The target is the LPS export ABC transporter periplasmic protein LptC from Bacteroidota.

Target sequence: MKKEKKVFVYFKKLKSIAAIFLATMLFACENDIQTIYSLSQIDSLPLELVNDLEVIYSDSGYIQAKLQSPIMKKYQQEDAYYEFPEGFKVIFYDSLQNVKSQITANYGINWEKEKKMEAKNNVIVFNKIKNEKLETEHLVWDQKKKEIFSDVFIKITKPDAVIYGDGLTSDQNFSHYIILNPTGEFKVETSDDQD

Starting nanobody, numbered sequentially along the chain: QVQLVESGGGLVQPGGSLRLSCAASGFTFSDYSMNWVRQPPGKGLEWVSAIGRIDGIAYYADSVEGRFTIIRDNDKKMVYLQMTSLKTEDTAVYYCARVTAYDATKGQFGGDPEGQGTQVTVSS

Structure prediction before any mutation:
Amino acid sequence: MKKEKKVFVYFKKLKSIAAIFLATMLFACENDIQTIYSLSQIDSLPLELVNDLEVIYSDSGYIQAKLQSPIMKKYQQEDAYYEFPEGFKVIFYDSLQNVKSQITANYGINWEKEKKMEAKNNVIVFNKIKNEKLETEHLVWDQKKKEIFSDVFIKITKPDAVIYGDGLTSDQNFSHYIILNPTGEFKVETSDDQD
Amino acid sequence: QVQLVESGGGLVQPGGSLRLSCAASGFTFSDYSMNWVRQPPGKGLEWVSAIGRIDGIAYYADSVEGRFTIIRDNDKKMVYLQMTSLKTEDTAVYYCARVTAYDATKGQFGGDPEGQGTQVTVSS
Repeated sequence: MKKEKKVFVYFKKLKSIAAIFLATMLFACENDIQTIYSLSQIDSLPLELVNDLEVIYSDSGYIQAKLQSPIMKKYQQEDAYYEFPEGFKVIFYDSLQNVKSQITANYGINWEKEKKMEAKNNVIVFNKIKNEKLETEHLVWDQKKKEIFSDVFIKITKPDAVIYGDGLTSDQNFSHYIILNPTGEFKVETSDDQD
Repeated sequence: QVQLVESGGGLVQPGGSLRLSCAASGFTFSDYSMNWVRQPPGKGLEWVSAIGRIDGIAYYADSVEGRFTIIRDNDKKMVYLQMTSLKTEDTAVYYCARVTAYDATKGQFGGDPEGQGTQVTVSS
């Protein structure tokens, strides 16, 4: 059983610590006064917050991607991570600096150490070159491998077809992808020829 | 228990014809697109043909297009591969398989063999 213990307070805090603690997160866990002290510890390690975030990823002087979000919260723990509670947009560029594709979602977590970003809730990947759209509820962007994958239901809308699957692996631009357990219309354009 | 039973293989001369059959049971056949894949002697699996569950559209590897015809019969739960103008390089064990993946770059379908396959040998 996890024990909640109140910590003694060294100084006055003006915040509503009790209300936060009643939400009981625990974090954690380990204890009562230490729980309240842990909430105080959270307050004494400021949560970094950035409004209207824009991050530019470049390589050899060329922009590769741009991340945009209304709010980013940085957590300063052993493993740093960033939360995007109001969603995000990542734009990928081709070598001519034109938009090639983008990812949007209503929620994201970027795991800095692992160079991976999770996208959740109304995740949309759009390839502007092919005019193809991927929709899903969970997607992982592996920033080192420059790949994306989903292990849940996915929907792909092409100009002339709709395809479904139980997962997907792809490059980060959604140019080359493998659909797992695919269903729906696989092709509309090339295989009409007689055999 | 899913079962796919291939039959119709045999020995045939170059230029000959064969018709392979695949009998399916243990799953809702009409819910799946179906493949033929083959394993040439000493080589890995290679994709041959696929047929869609909804539209019945057939797809072929370049090496067999124009020579092979895939057909499905949902009422009988059967997949067929009509092979004509057979070549020595068509020698392989042929398997039918449920489609489990689609590689959009290669335009190829994937699926794992579930039966014992049927041997096709093309030699003079």

All structures and binding outcomes here are computational predictions, not experimental measurements.

The first variant, Ser33Tyr, is predicted to bind better than the starting nanobody and becomes the working design. Serine makes no lasting contact, whereas tyrosine lies against target Pro182 and Thr183 and hydrogen-bonds to the backbone of Gly184. The larger side chain probably spans a gap that serine cannot, offering both a flat packing surface and a polar tip.

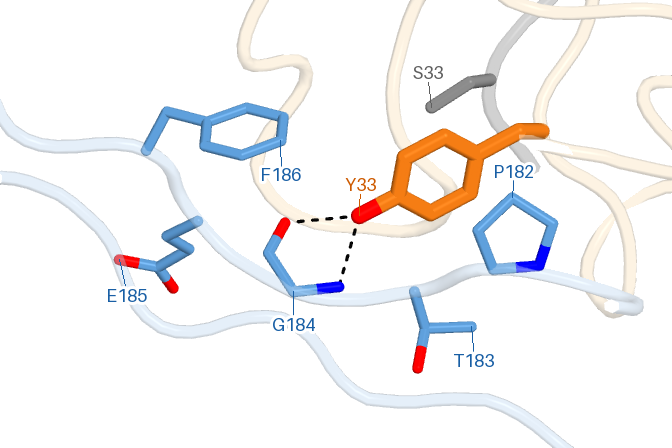
Ser33Tyr beside target Pro182 to Phe186, with the old side chain gray, the new one orange and target residues blue. Dashes in these pictures mark polar contacts in a single prediction; the description keeps to bonds found in a majority of the models.

For this binder, Tyr33Asn/Thr105Ser is predicted to hinder binding severely. It replaces the ring against target Pro182 and Thr183 and trims a methyl from the threonine that touches target His176. The variant cannot be placed reliably on the target, so its contacts are unknown. Losing the ring is a plausible cause, but the two effects are not separated.

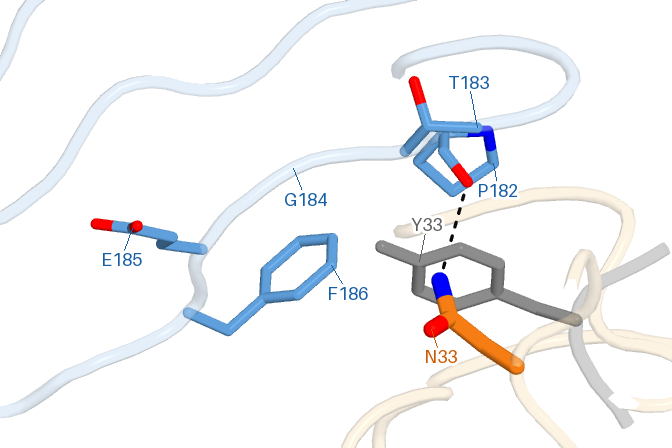
Tyr33Asn beside target Pro182, Thr183 and Gly184.

Carrying Asp55Ser, the modelled complex appears far less stable than the working design. Binder Asp55 has no persistent target contact, and the serine variant yields no trustworthy arrangement, so contacts do not explain the loss.

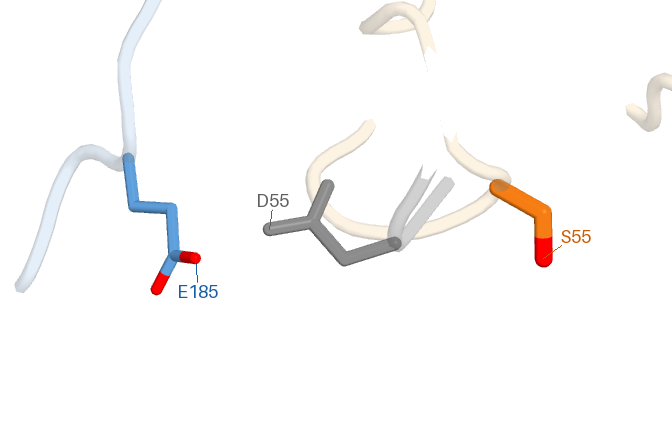
Asp55Ser overlaid on the working design's pose, near target Glu185.

Thr100Leu/Thr105Asp is predicted to be roughly binding-neutral and is not kept. Leu100 retains the main-chain hydrogen bond to target Asn181, which needs no particular side chain. Asp105 still rests against target His176 and adds a hydrogen bond to it. Elsewhere, binder Tyr33 gains contacts with target Gly184 and Glu185, and binder Arg53 bonds to the backbone of target Thr183, while binder Tyr102 loses its packing against target Ile163 and Pro182. These changes may cancel.

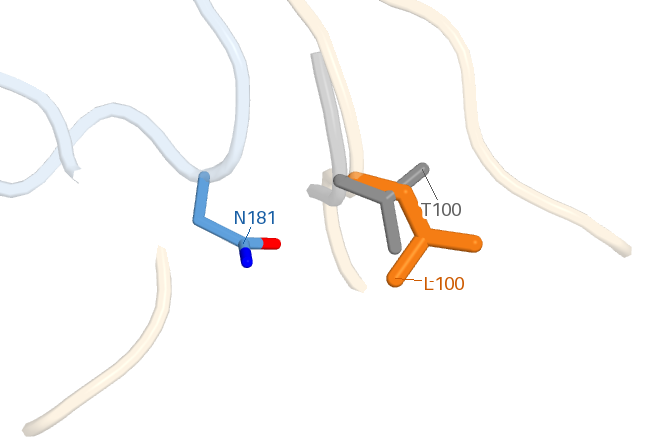
Thr100Leu beside target Asn181.

Against the working design, Ala101Gly is computed to be far worse. The alanine only grazes target Ile178, Ile179, Asn181 and Pro182, and the glycine variant has no dependable placement. Its binder neighbors Thr100 and Tyr102 both hydrogen-bond to the target backbone, so glycine's flexibility may unsettle a segment that needs to hold its shape.

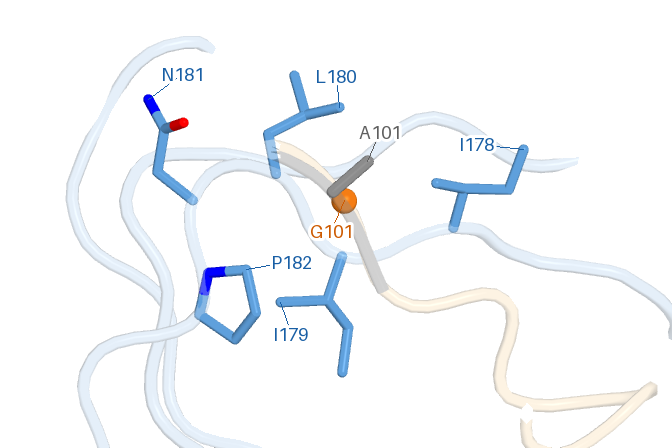
Ala101Gly alongside target Ile178 to Pro182.

Tyr59Arg is expected to hinder this nanobody's binding greatly. Tyrosine sits against target Phe186, while arginine leaves the binding geometry uncertain. A flexible, charged side chain is probably a poor substitute for a ring beside this aromatic residue.

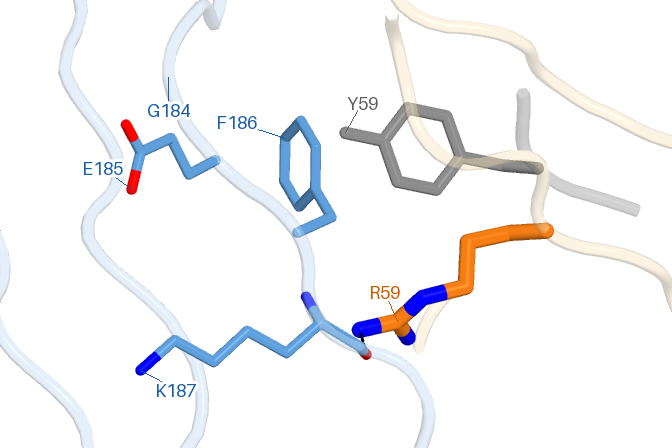
Tyr59Arg near target Gly184 to Lys187.

With Ala104Thr, the predicted complex appears less stable than the working design. Threonine keeps alanine's packing and main-chain bond with target Tyr177, adds a bond to that residue's backbone and touches target Ile179. Binder Tyr59 also reaches target Val188. These added contacts do not account for the decline, though the branched side chain may be awkward to accommodate.

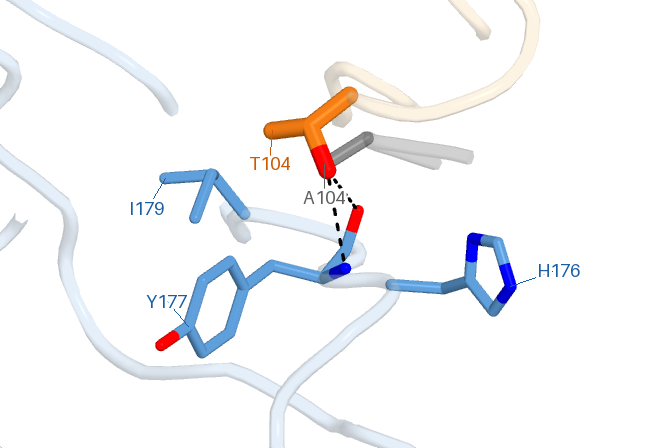
Ala104Thr beside target His176, Tyr177 and Ile179.

Tyr33Arg is a large predicted loss for binding. Tyrosine's contacts with target Pro182, Thr183 and Gly184 give way to a complex too uncertain to interpret. This single mutation suggests that length and hydrogen-bonding ability cannot stand in for the ring.

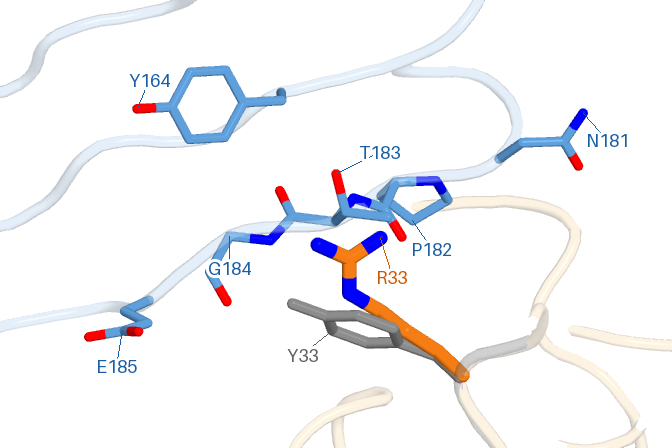
Tyr33Arg overlaid on the working design's pose, near target Tyr164 and Asn181 to Glu185.

Compared with the working design, Val99Gly is predicted to be much worse. Valine rests on target Pro182, and with glycine no reliable binding mode emerges. The mutation removes a nonpolar partner for the proline ring and loosens the backbone, either of which could matter.

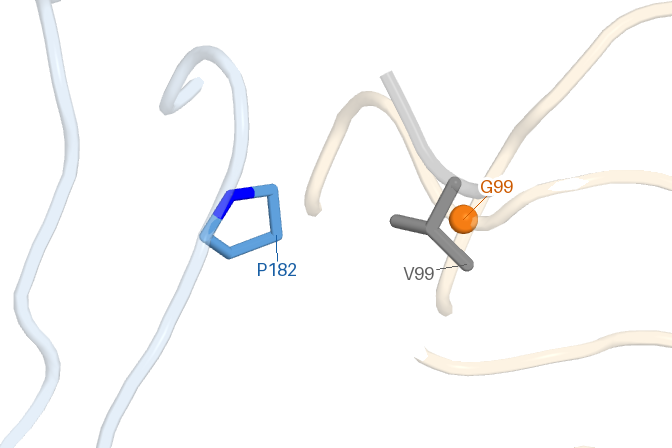
Val99Gly beside target Pro182.

For this binder, Tyr59Arg/Asp103Phe strongly hinders computed binding. The original residues lie against target Phe186 and Ile178, respectively, and their replacements cannot be located with confidence. Tyr59Arg is already very damaging alone, so this says little about phenylalanine at binder position 103.

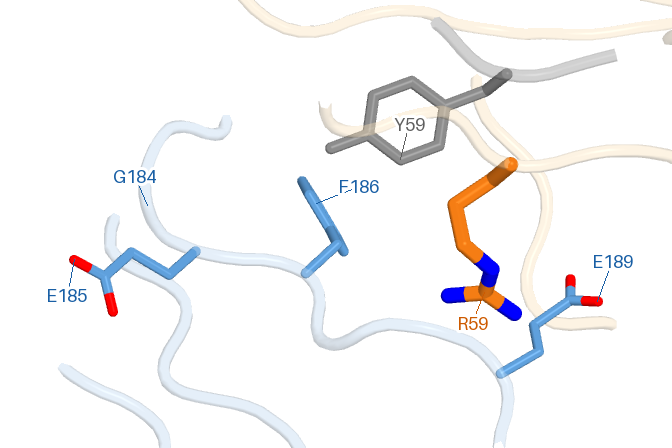
Tyr59Arg near target Gly184, Glu185, Phe186 and Glu189.

Carrying Tyr33Asn/Thr100Gly, the modelled complex looks much less stable than the working design, and its geometry is unresolved. Asparagine lacks the ring that covers target Pro182 and Thr183. Glycine could in principle keep threonine's main-chain bond to target Asn181, but may make the loop too mobile. Neither mutation can be blamed alone.

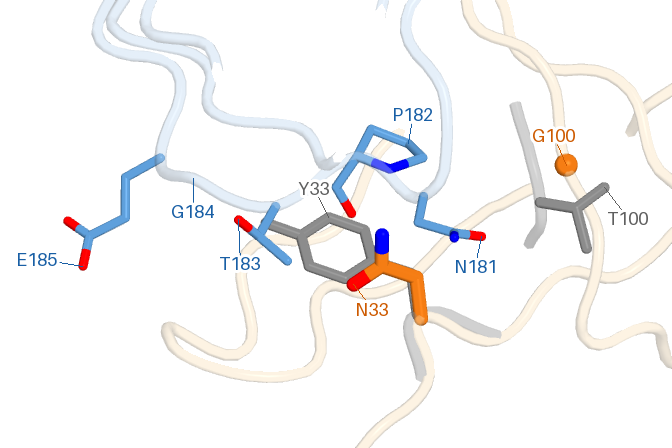
Tyr33Asn/Thr100Gly overlaid on the working design's pose, beside target Asn181 to Glu185.

Ala104Asp/Gly110Leu is a predicted gain for binding and joins Ser33Tyr in the working design. Asp104 preserves the packing and main-chain bond with target Tyr177, adds another hydrogen bond to it and forms a salt bridge with target Lys130. These plausibly outweigh the nearby negative charge of target Glu132 and the lost contact between binder Tyr102 and target Ile163. Binder position 110 makes no steady contact as glycine or leucine. That points toward the aspartate, but an indirect contribution from leucine cannot be excluded.

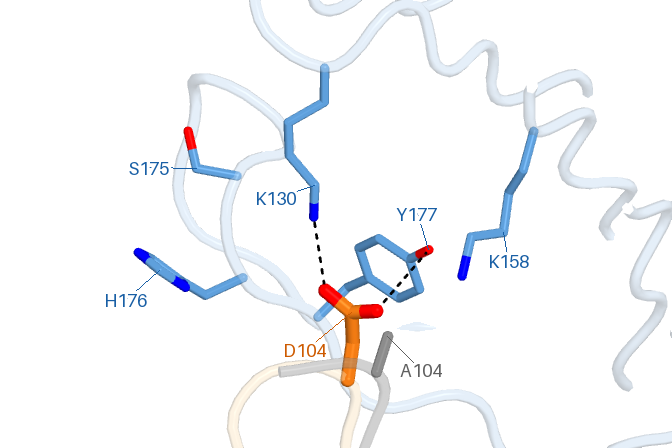
Ala104Asp near target Lys130, Lys158 and Tyr177.

Relative to the new working design, Tyr59Phe/Tyr102Arg is predicted to be worse. Without its hydroxyl, binder residue 59 touches target Glu185 instead of Phe186 and Val188. Arg102 keeps the main-chain bond and packing with target Ile179 but loses Pro182, and its new salt bridge to target Glu185 comes with a like charge nearby at Lys158. Binder Asp104 also loses its bridge to target Lys130, and binder Phe109 its contact with target Pro182. The new ion pair apparently cannot offset the combined disruption.

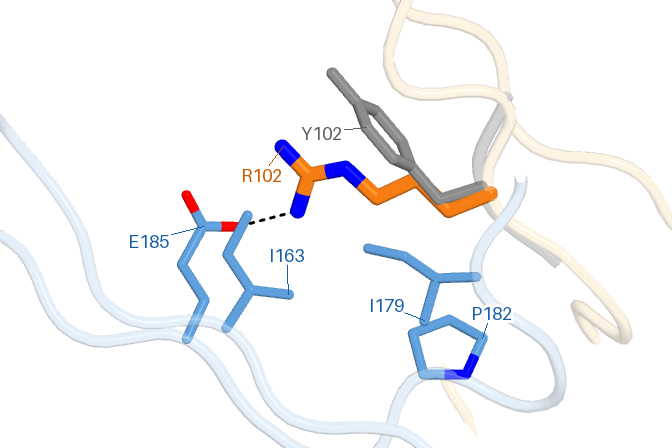
Tyr102Arg among target Ile163, Ile179, Pro182 and Glu185.

In this updated binder, Tyr33Arg is again predicted to hinder binding, though less drastically. Tyrosine here lies against target Thr183 and Phe186 and bonds to the Gly184 backbone. Arginine keeps the latter two contacts and adds a bond to the Pro182 backbone, but gives up Thr183, while binder Phe109 loses target Pro182. Packing seems to count for more here than an extra hydrogen bond.

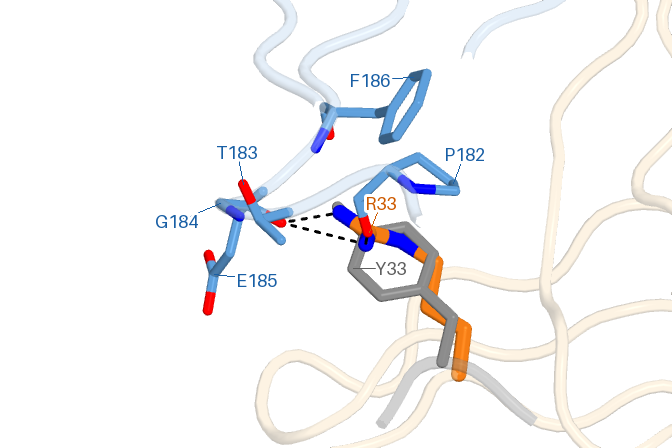
Tyr33Arg beside target Pro182 to Phe186.

With Tyr33Thr/Thr105Asp, the computed complex appears far less stable than the working design. Thr33 merely brushes target Pro182, losing tyrosine's contacts with Thr183, Gly184 and Phe186, although binder Ile57 now meets that phenylalanine. Asp105 keeps the hydrogen bond to target His176 and adds packing. Since Thr105Asp is tolerated in an earlier pairing, the short side chain at position 33 is the likelier cause.

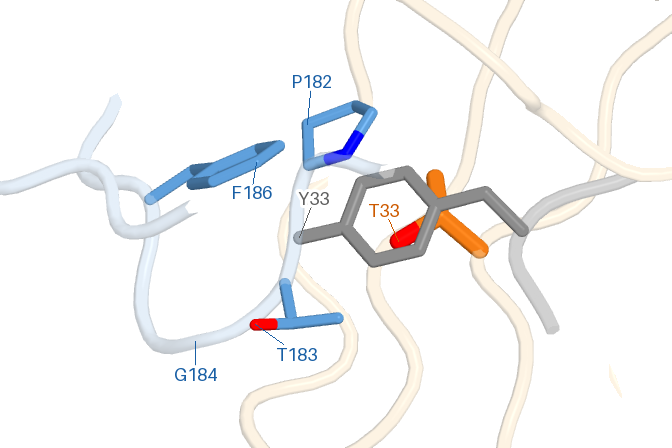
Tyr33Thr near target Pro182, Thr183, Gly184 and Phe186.

Phe109Tyr is a gain for predicted binding and is kept. The ring stays against target Pro182 and exchanges contact with Phe186 for a hydrogen bond to Glu185, which binder Tyr59 now touches too. The added hydroxyl probably suits a spot where a nonpolar surface adjoins an acidic residue.

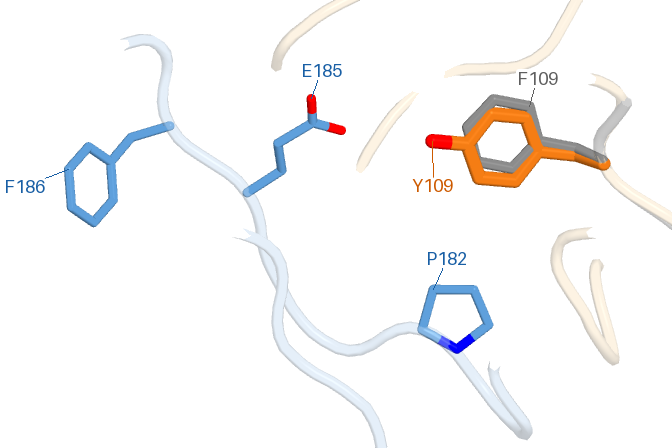
Phe109Tyr beside target Pro182, Glu185 and Phe186.

The best design overall carries Ser33Tyr/Ala104Asp/Phe109Tyr/Gly110Leu. It is predicted to bind far better than the starting nanobody, with moderate confidence in the modelled interface.

Final sequence: QVQLVESGGGLVQPGGSLRLSCAASGFTFSDYYMNWVRQPPGKGLEWVSAIGRIDGIAYYADSVEGRFTIIRDNDKKMVYLQMTSLKTEDTAVYYCARVTAYDDTKGQYLGDPEGQGTQVTVSS

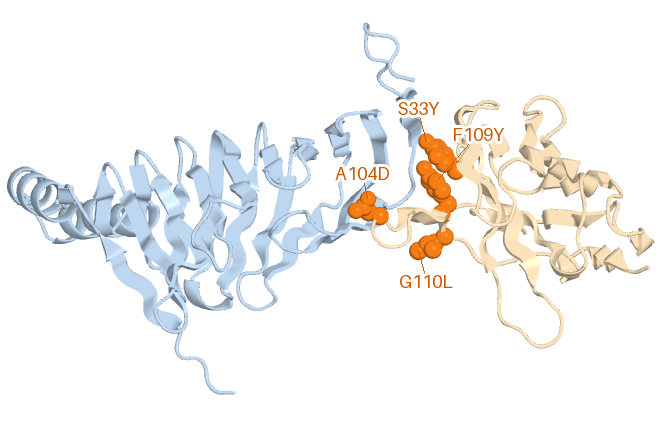
The final complex, with the target pale blue, the binder pale orange and side chains that differ from the start as orange spheres.

The predictions favor a binder that runs along target residues 176 to 187, with binder positions 100, 102 and 104 making main-chain hydrogen bonds to target Asn181, Ile179 and Tyr177. Within that binder loop, they favor keeping Val99 against target Pro182, alanine at 101 and Tyr102 against target Ile179. Binder Asp103 covers target Ile178, and a polar residue at 105 can bond to target His176. Aspartate at binder position 104, within reach of target Lys130, is favored at least in company with Leu110.

Around target Pro182 to Phe186, the predictions favor tyrosines at binder positions 33, 59 and 109, each combining ring packing with hydrogen bonding, supported by contacts from binder Arg53 and Ile57. On the binder, they disfavor small residues at 33, arginine at 33 or 59, glycine at 99 or 101, threonine at 104 and serine in place of Asp55, despite that aspartate's lack of steady contact. Arginine at 102 is also suspect, though the evidence comes only from a paired mutation.